Researcher: A tyrosine on a strand of the target, a DUF6911 family protein from Neisseriaceae, has side chains from all over this nanobody gathered around it. Here are the sequences, each numbered sequentially rather than by an antibody scheme.

Target: MKNLNFGGYGILDSNERVQFPHFINPTREIIDEIVSKTVEYNRGLIGISINPEPDIGIFQLTVEYDSGNYLPLLSMYLDDGDTDIKNWIEPKNKGKNIDIGGYFYPCEFTTKNLQVIKNLLITFIEDSNLLIHIMK

Starting nanobody: QVQLQESGGGLVQSGGSLRLSCAASRNILELSVVGWYRQAPGNQRELVASIASSGYIYYVDSVKGRFTISRDIAENTVYLQMNSLNPEDTAVYYCKGDERTISIADDYWGKGTQVTVSS

In silico complex, binder last:
């Protein structure tokens, strides 16, 4: 039986790390609540993973966040055993790098729009293969 | 636990080249980012270049066009090719790997390798 593990953490301005509850097979309401909760923190990570991990295909979606910028990454196994990682591409973001968790990324990999983040996570739980067409 | 081991440092004249290696004890794609940092005496450790698991590469401005980060996934190794070195590049160079999951936020550092550029 396949389960979806949802969780993450936030880090306050004081550098205190707060672990969010671990959810198995989260509802849309739980995703909405946790994504909204991330705004209370300076930085952190949330994500969904598939347990047990498949041999081939999508196995997780993670969203690292920092100062209101959200960096989604979709992870999948290829049929040759390699791992592929896909990014969100924000059409309005261009040309400069931003710091997420101590590393610099093009701002086009990030979004400030929480609804984008909610929709990606909801798509993962409802039909994760659609994400292959959404993310690059 | 991931172990990282740098090699390839040394003494080189200005204008010279060095290639640093960072060998990891596990699959480097399990690390969300692998980065090269450097620390000159009296300074804070600073990012030089990084490669994300997605393959995205970042360089600080002072090394763009001179340094190239790359990886060999089959060998679990990240490289830093350093060309056109100048004395301001003198530092201990460190490899760092970040592991980030819903439960884990761990950083792994190598022990460092000295790069000295003489004029």
């Amino acid at each position: 039986m396949k389960n979806l593990n949802f969780g993450g953490y936030g880090i306050l301005d004081s550098n205190e790390r707060v672990q969010f509850p671990h959810f198995i097979n989260p509802t849309r309401e739980i995703i909405d609540e946790i994504v909204s909760k991330t705004v209370e923190y300076n930085r952190g990570l949330i994500g969904i993973s598939i347990n047990p991990e498949p041999d081939i295909g999508i196995f997780q979606l993670t969203v690292e966040y920092d100062s209101g910028n959200y960096l989604p990454l979709l992870s999948m196994y290829l049929d040759d055993g390699d791992t592929d990682i896909k990014n969100w591409i924000e059409p309005k973001n261009k040309g400069k790098n931003i710091d997420i968790g101590g590393y610099f990324y093009p701002c086009e990999f990030t979004t400030k729009n929480l609804q984008v983040i909610k929709n990606l996570l909801i798509t993962f739980i409802e039909d994760s293969n659609l994400l292959i067409h959404i993310m690059k | 636990q991931v172990q990282l081991q740098e090699s390839g440092g040394g003494l080189v004249q200005s204008g010279g080249s060095l290639r640093l290696s960072c060998a990891a004890s596990r699959n480097i794609l399990e690390l969300s980012v692998v980065g090269w940092y450097r620390q000159a005496p009296g300074n804070q450790r600073e990012l030089v270049a990084s490669i994300a698991s997605s393959g995205y590469i970042y360089y600080v401005d002072s090394v763009k066009g001179r340094f190239t980060i790359s990886r060999d996934i089959a060998e679990n190794t990240v490289y830093l090719q350093m060309n056109s070195l100048n004395p301001e590049d003198t530092a201990v160079y460190y490899c760092k790997g970040d592991e980030r999951t819903i439960s884990i936020a761990d950083d792994y550092w190598g022990k460092g390798t000295q790069v000295t550029v003489s004029s």

What does the interface look like?

Modeller: That tyrosine is the target's Y103. The binder's V33, Y37, S50 and D98 pack against it, and D98 also hydrogen-bonds to it. CDR2 covers the target's I85, N97 and F104 through P106, while CDR3 lies across strands carrying G7, G8 and G47. All structures and binding changes here are computed predictions, not observations. Each variant is compared with the parent, the best design so far.

Researcher: What does Y56V/I102Y do, in CDR2 and CDR3?

Modeller: It ranks far worse, with no reliable pose. The binder's Y56 hydrogen-bonds to the target's N97 and packs on Y105, P106 and F109. Its I102 sits over the target's glycines. Valine may cover too little, or tyrosine may be too bulky, but the pair cannot tell us which.

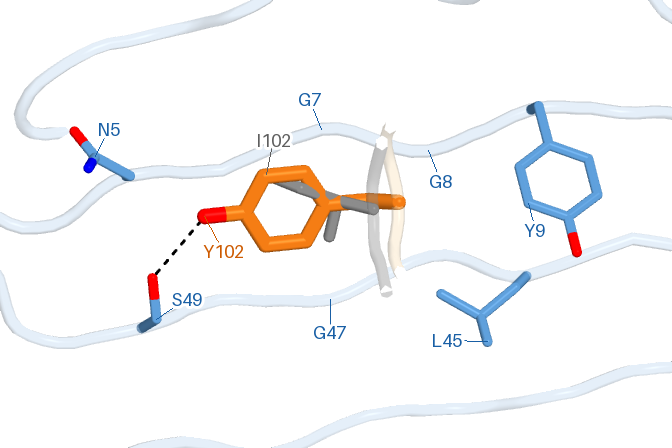
I102Y near the target's G7, G8 and G47, with the old side chain gray, the new one orange and target residues blue. Throughout, dashed lines are the polar contacts of just the one model drawn; the text counts only contacts that most of the models share.

Researcher: And G35Q/S50D, in CDR1 and CDR2?

Modeller: The calculation strongly disfavors it and cannot place the binder with confidence. In the parent, S50 packs on the target's Y103 and G35 just grazes it. A longer side chain and a negative charge could each be hard to accommodate beside that ring.

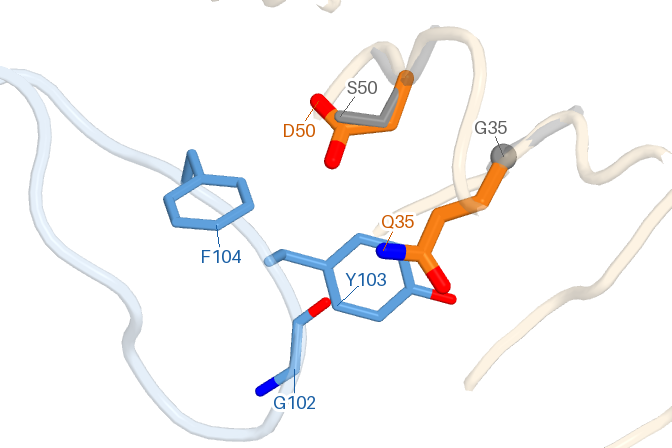
G35Q/S50D laid onto the parent's pose, with the target's G102, Y103 and F104.

Researcher: What about R100Y in CDR3?

Modeller: That is expected to hurt badly, and the pose becomes uncertain. The binder's R100 only brushes the target's Y9, L45 and E64, so direct contacts explain little. Its positive charge may matter near the acidic E64, and tyrosine is neutral.

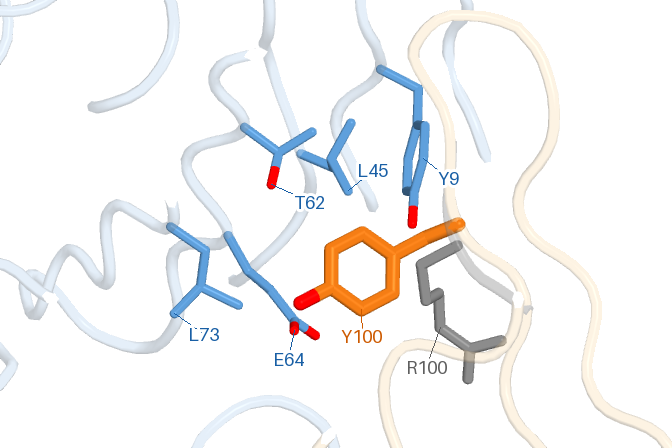
R100Y with the target's Y9, L45 and E64.

Researcher: How does Y58M/K96Y fare, in CDR2 and CDR3?

Modeller: Far worse than the parent, without a dependable pose. The binder's Y58 packs on the target's N97 and F104, while its K96 hardly reaches Y103. Methionine gives up a flat aromatic face, and tyrosine replaces a charge with a bulky ring. Either could be responsible.

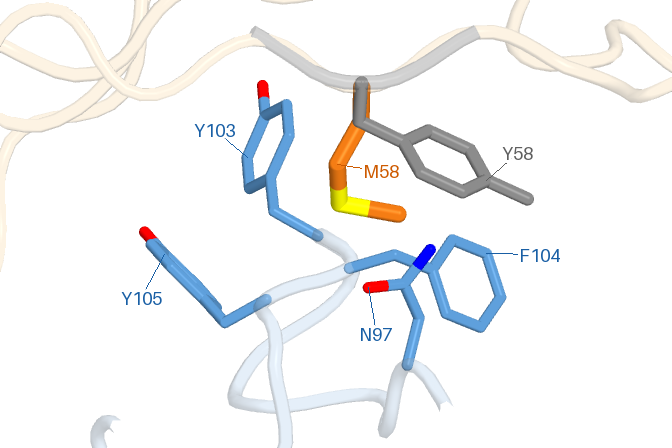
Y58M laid onto the parent's pose, with the target's N97, Y103 and F104.

Researcher: And Y56F/T101R?

Modeller: It is heavily disfavored, and no convincing complex emerges. Phenylalanine keeps the ring at binder position 56 but lacks the hydroxyl for hydrogen bonding. In CDR3, arginine puts a long, charged chain where T101 lightly touches the target's Y9 and L45. Their effects cannot be separated.

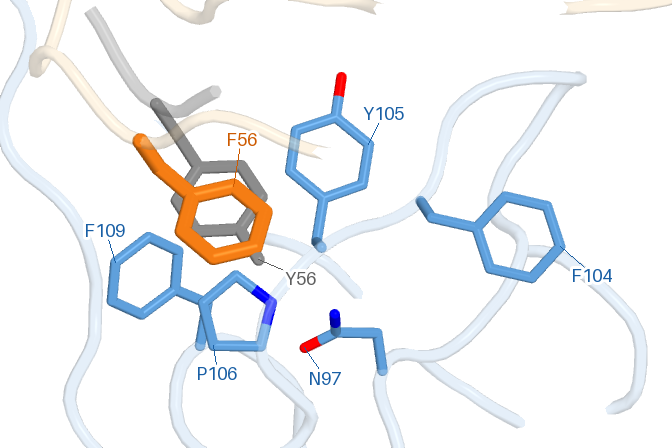
Y56F with the target's N97, Y105, P106 and F109.

Researcher: What does T101M do by itself?

Modeller: It ranks much worse, with the binder's placement unresolved. Threonine's faint contacts with the target's Y9 and L45 do not explain so large a change. Perhaps its short, branched side chain helps shape CDR3, or a longer one has no room.

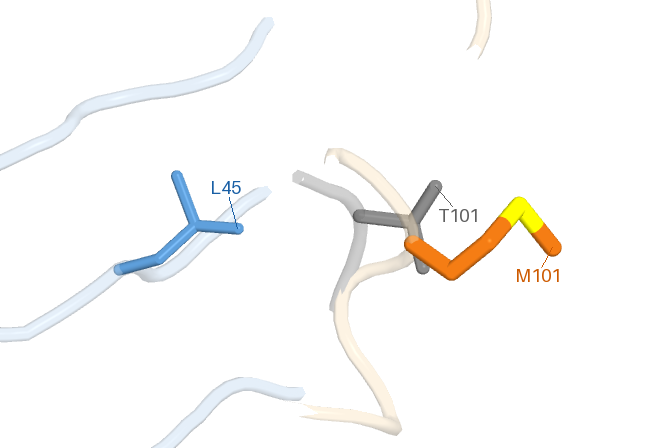
T101M beside the target's L45.

Researcher: What about S103W in the binder's CDR3?

Modeller: The calculation favors it, so it becomes the parent. Tryptophan keeps serine's backbone hydrogen bond to the target's R17 and adds packing on H22. The broad indole probably covers surface that serine cannot reach. Elsewhere, the binder's I102 gains contact with the target's N5, and its L47 loses contact with F104.

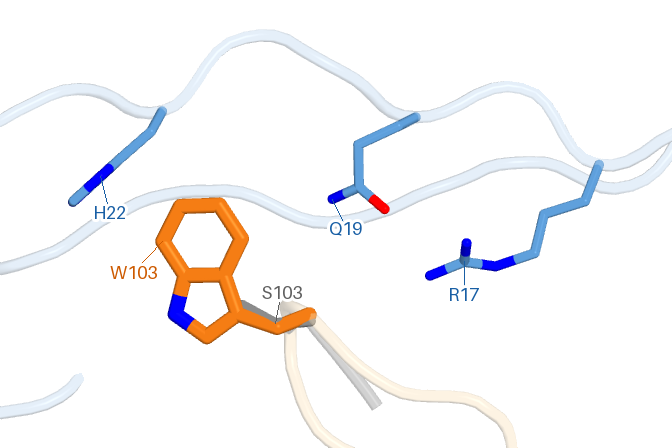
S103W with the target's R17, Q19 and H22.

Researcher: With that tryptophan in place, how does Y56I/I102L do?

Modeller: It is expected to help, and both substitutions carry forward. The binder's I56 still packs on the target's Y105 and F109, but loses P106 and the hydrogen bond to N97. L102 keeps the target's G7 and G47 and the backbone bond to Q19 while letting go of N5, and the binder's W103 now reaches G7. Aliphatic side chains seem to suit both patches, though neither substitution can claim the gain alone.

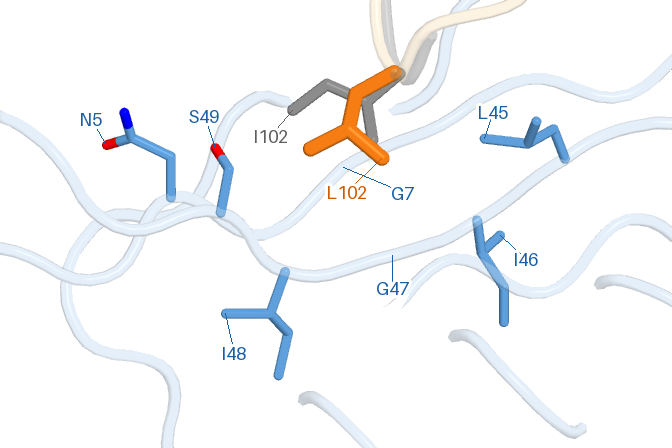
I102L with the target's N5, G7 and G47.

Researcher: And S54D/D98S, in CDR2 and CDR3?

Modeller: This variant ranks far worse and has no trustworthy pose. The parent's D98 packs on the target's Y103 and hydrogen-bonds to it, which the shorter serine may be unable to do. Aspartate at 54 also brings a charge to where serine packs on the target's hydrophobic I85. Both are plausible costs.

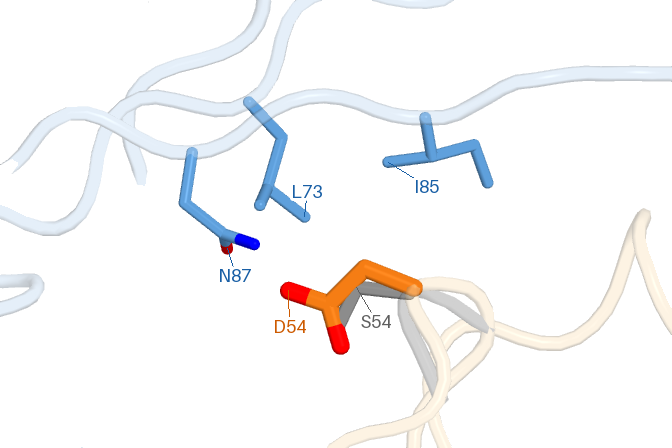
S54D laid onto the parent's pose, with the target's L73, I85 and N87.

Researcher: What happens with Y58R?

Modeller: It is expected to hurt a great deal, and the binder no longer settles into a credible position. Tyrosine offers a rigid ring to the target's N97 and F104. A flexible, charged arginine is presumably a poor replacement against that surface.

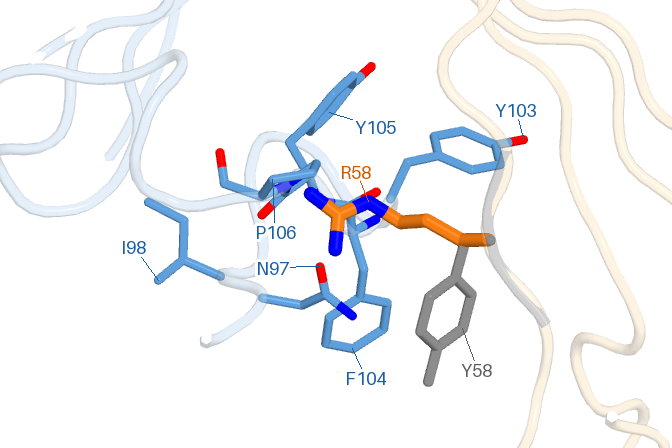
Y58R laid onto the parent's pose, with the target's N97, F104 and Y105.

Researcher: And Y58H?

Modeller: It too is strongly disfavored. Histidine still packs on the target's F104 but loses N97. The binder's L47 also comes off the target's Y103, although its L102 picks up L45. A smaller, more polar ring apparently cannot fill tyrosine's place.

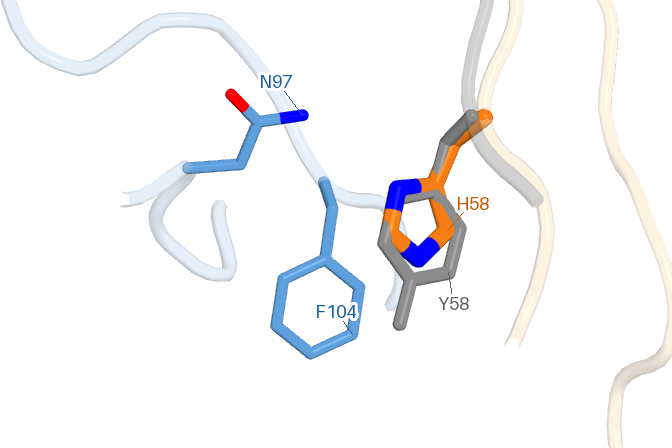
Y58H with the target's N97 and F104.

Researcher: What about Y58F/R100S?

Modeller: The pair ranks much worse, leaving the pose in doubt. In this parent, the binder's R100 forms a salt bridge with the target's E64, packs on G101 and hydrogen-bonds to its backbone. Serine has neither the charge nor the reach for that. Phenylalanine keeps a ring for the target's F104, but we cannot tell whether losing the hydroxyl matters too.

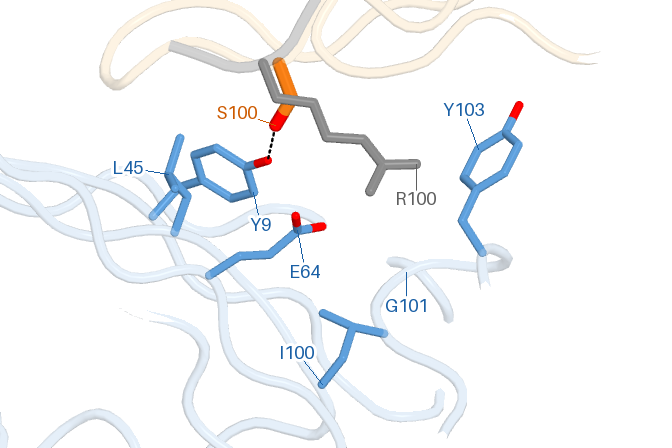
R100S with the target's E64, G101 and Y103.

Researcher: How does S50N compare?

Modeller: The calculation disfavors it by a wide margin. Asparagine keeps serine's packing on the target's Y103 and adds a hydrogen bond to the backbone of F104. However, the binder's Y37 switches its hydrogen bond from Y103 to the target's G102 backbone, its L47 loses Y103, and its I56 loses Y105. The larger side chain seems to gain a bond by unsettling its neighbours.

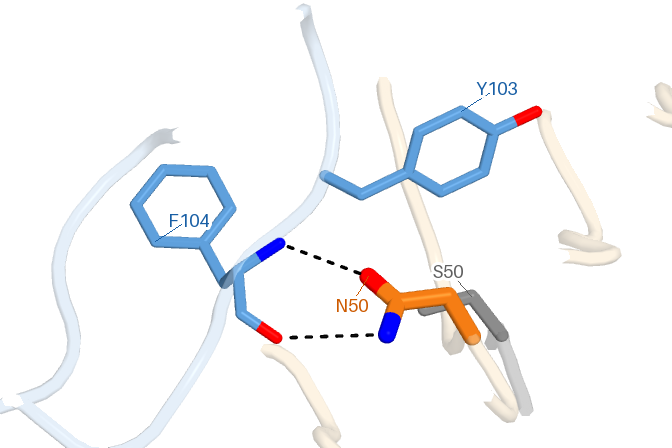
S50N with the target's Y103 and F104.

Researcher: And L29R/S54R, in CDR1 and CDR2?

Modeller: It ranks better and becomes the new parent. The binder's L29 packs on the target's T83, whereas R29 reaches Y77 and hydrogen-bonds to the backbone of G81. R54 gives up serine's contact with the target's I85 and only skims D82. The binder's S53 and I56 take over on I85, and its framework R71 gains a salt bridge with D82, though Y37 loses its hydrogen bond to the target's Y103. Positive charge plausibly suits this acidic edge, but the credit belongs to the pair.

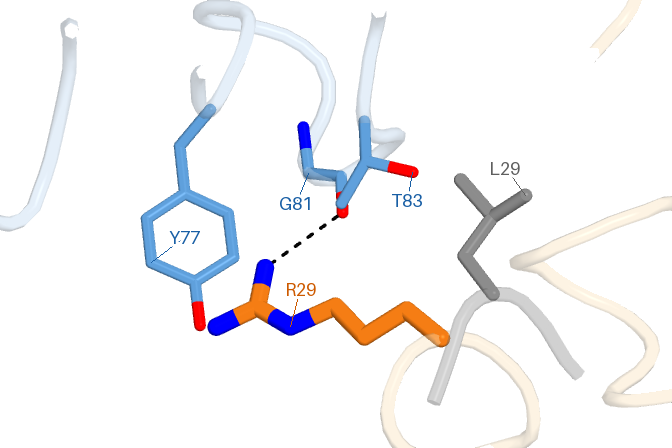
L29R with the target's Y77, G81 and T83.

Researcher: What does V33I/L102H do?

Modeller: It is expected to hurt severely, and no pose is well supported. The binder's V33 in CDR1 packs on the target's Y103, where an extra carbon might crowd the ring. Histidine puts a polar ring where leucine lies on the target's G7 and G47. Either might spoil a close fit.

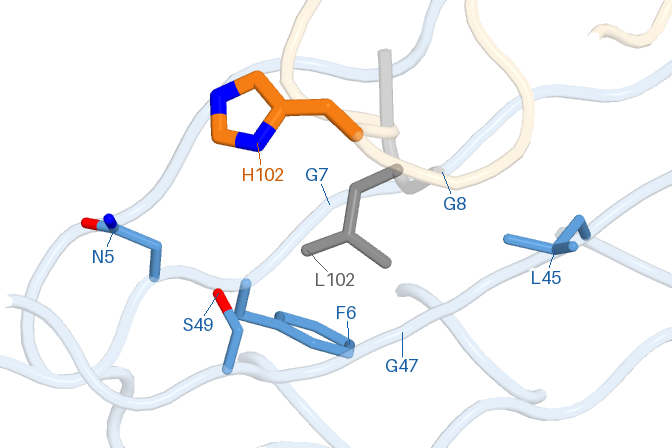
L102H with the target's G7, G8 and G47.

Researcher: And L102I/W103S, restoring the starting CDR3?

Modeller: It ranks about level with the parent, which stays. Isoleucine keeps the target's G7 and G47 and regains N5. Serine loses tryptophan's packing on G7 and H22, while the backbone bonds to Q19 and R17 persist. So tryptophan, though favored earlier, is not essential in this combination. The two substitutions may offset each other, or both may matter little here.

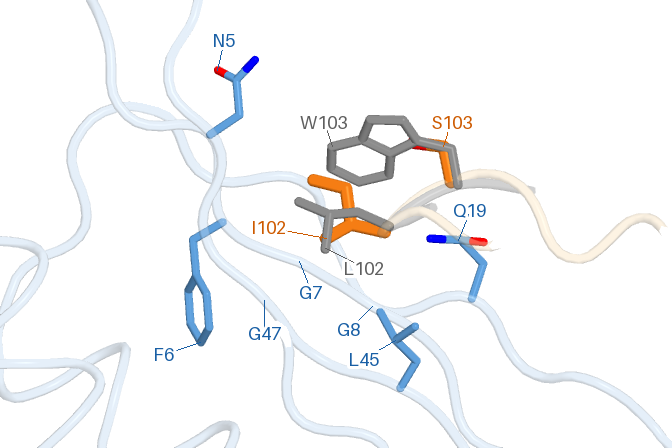
L102I/W103S with the target's N5, G7, Q19 and G47.

Researcher: What about S53D/I56T in CDR2?

Modeller: That is strongly disfavored. The binder's D53 still packs on the target's I85, as serine does, but sets a charge against a hydrophobic side chain. T56 keeps the target's Y105 and loses I85. Together they probably make CDR2 too polar for this patch, though their shares are unknown.

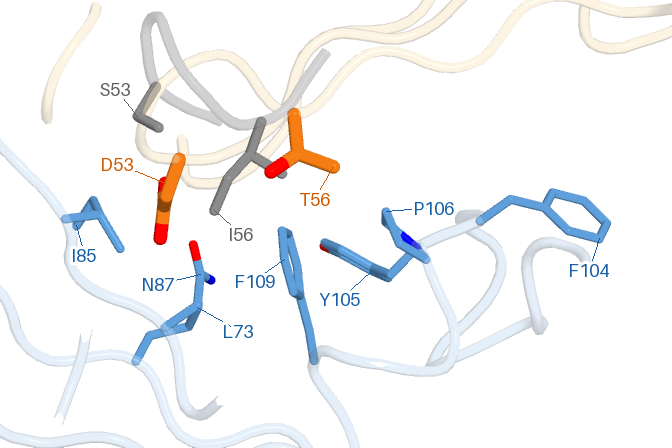
S53D/I56T with the target's I85, N87 and Y105.

Researcher: And R29L/L102I?

Modeller: It ranks far worse. Leucine at 29 loses the target's Y77 and G81 and only grazes D82 and T83. The binder's R71 loses its salt bridge, its I56 leaves I85, and its L47 leaves the target's Y103. New contacts from R54 to the target's I85 and N87, and from I102 to N5 and L45, do not compensate. Since I102 is tolerated in other designs, losing R29 is the likelier cause, though it is not isolated.

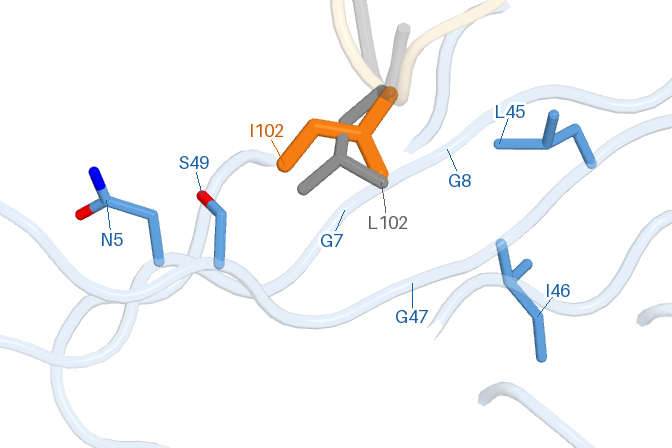
L102I with the target's N5, G7, L45 and G47.

Researcher: Which design comes out best overall?

Modeller: The one carrying L29R/S54R/Y56I/I102L/S103W. It ranks far better than the start and has a confidently predicted interface, though whether it really binds is unknown.

Final nanobody: QVQLQESGGGLVQSGGSLRLSCAASRNIRELSVVGWYRQAPGNQRELVASIASRGIIYYVDSVKGRFTISRDIAENTVYLQMNSLNPEDTAVYYCKGDERTLWIADDYWGKGTQVTVSS

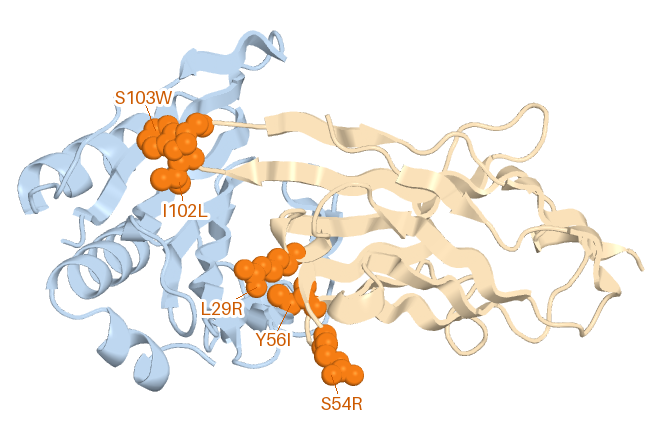
The whole final complex, with the target pale blue, the binder pale orange and side chains that differ from the start as orange spheres.

Researcher: So what does this target want from a binder?

Modeller: The predictions favor keeping the close fit around the target's Y103, with the binder's V33, L47, a small S50 and a hydrogen-bonding D98. They favor tyrosine at binder position 58 against N97 and F104, and a hydrophobic side chain such as isoleucine at 56 against I85 and Y105.

In CDR3, they favor arginine at 100 for the target's E64, threonine at 101, and leucine or isoleucine at 102 over the glycines, with backbone bonds to Q19 and R17. Tryptophan at 103 can add packing on H22 but appears optional. Along the target's Y77, G81 and D82, they favor R29, introduced together with R54, and the framework's R71.

Avoid enlarging S50 or T101, or replacing Y58 or R100. Rings at binder position 102 and aspartates at 53 or 54 also look risky, though they appear only alongside other substitutions. An added hydrogen bond is not expected to help if the surrounding packing is lost with it.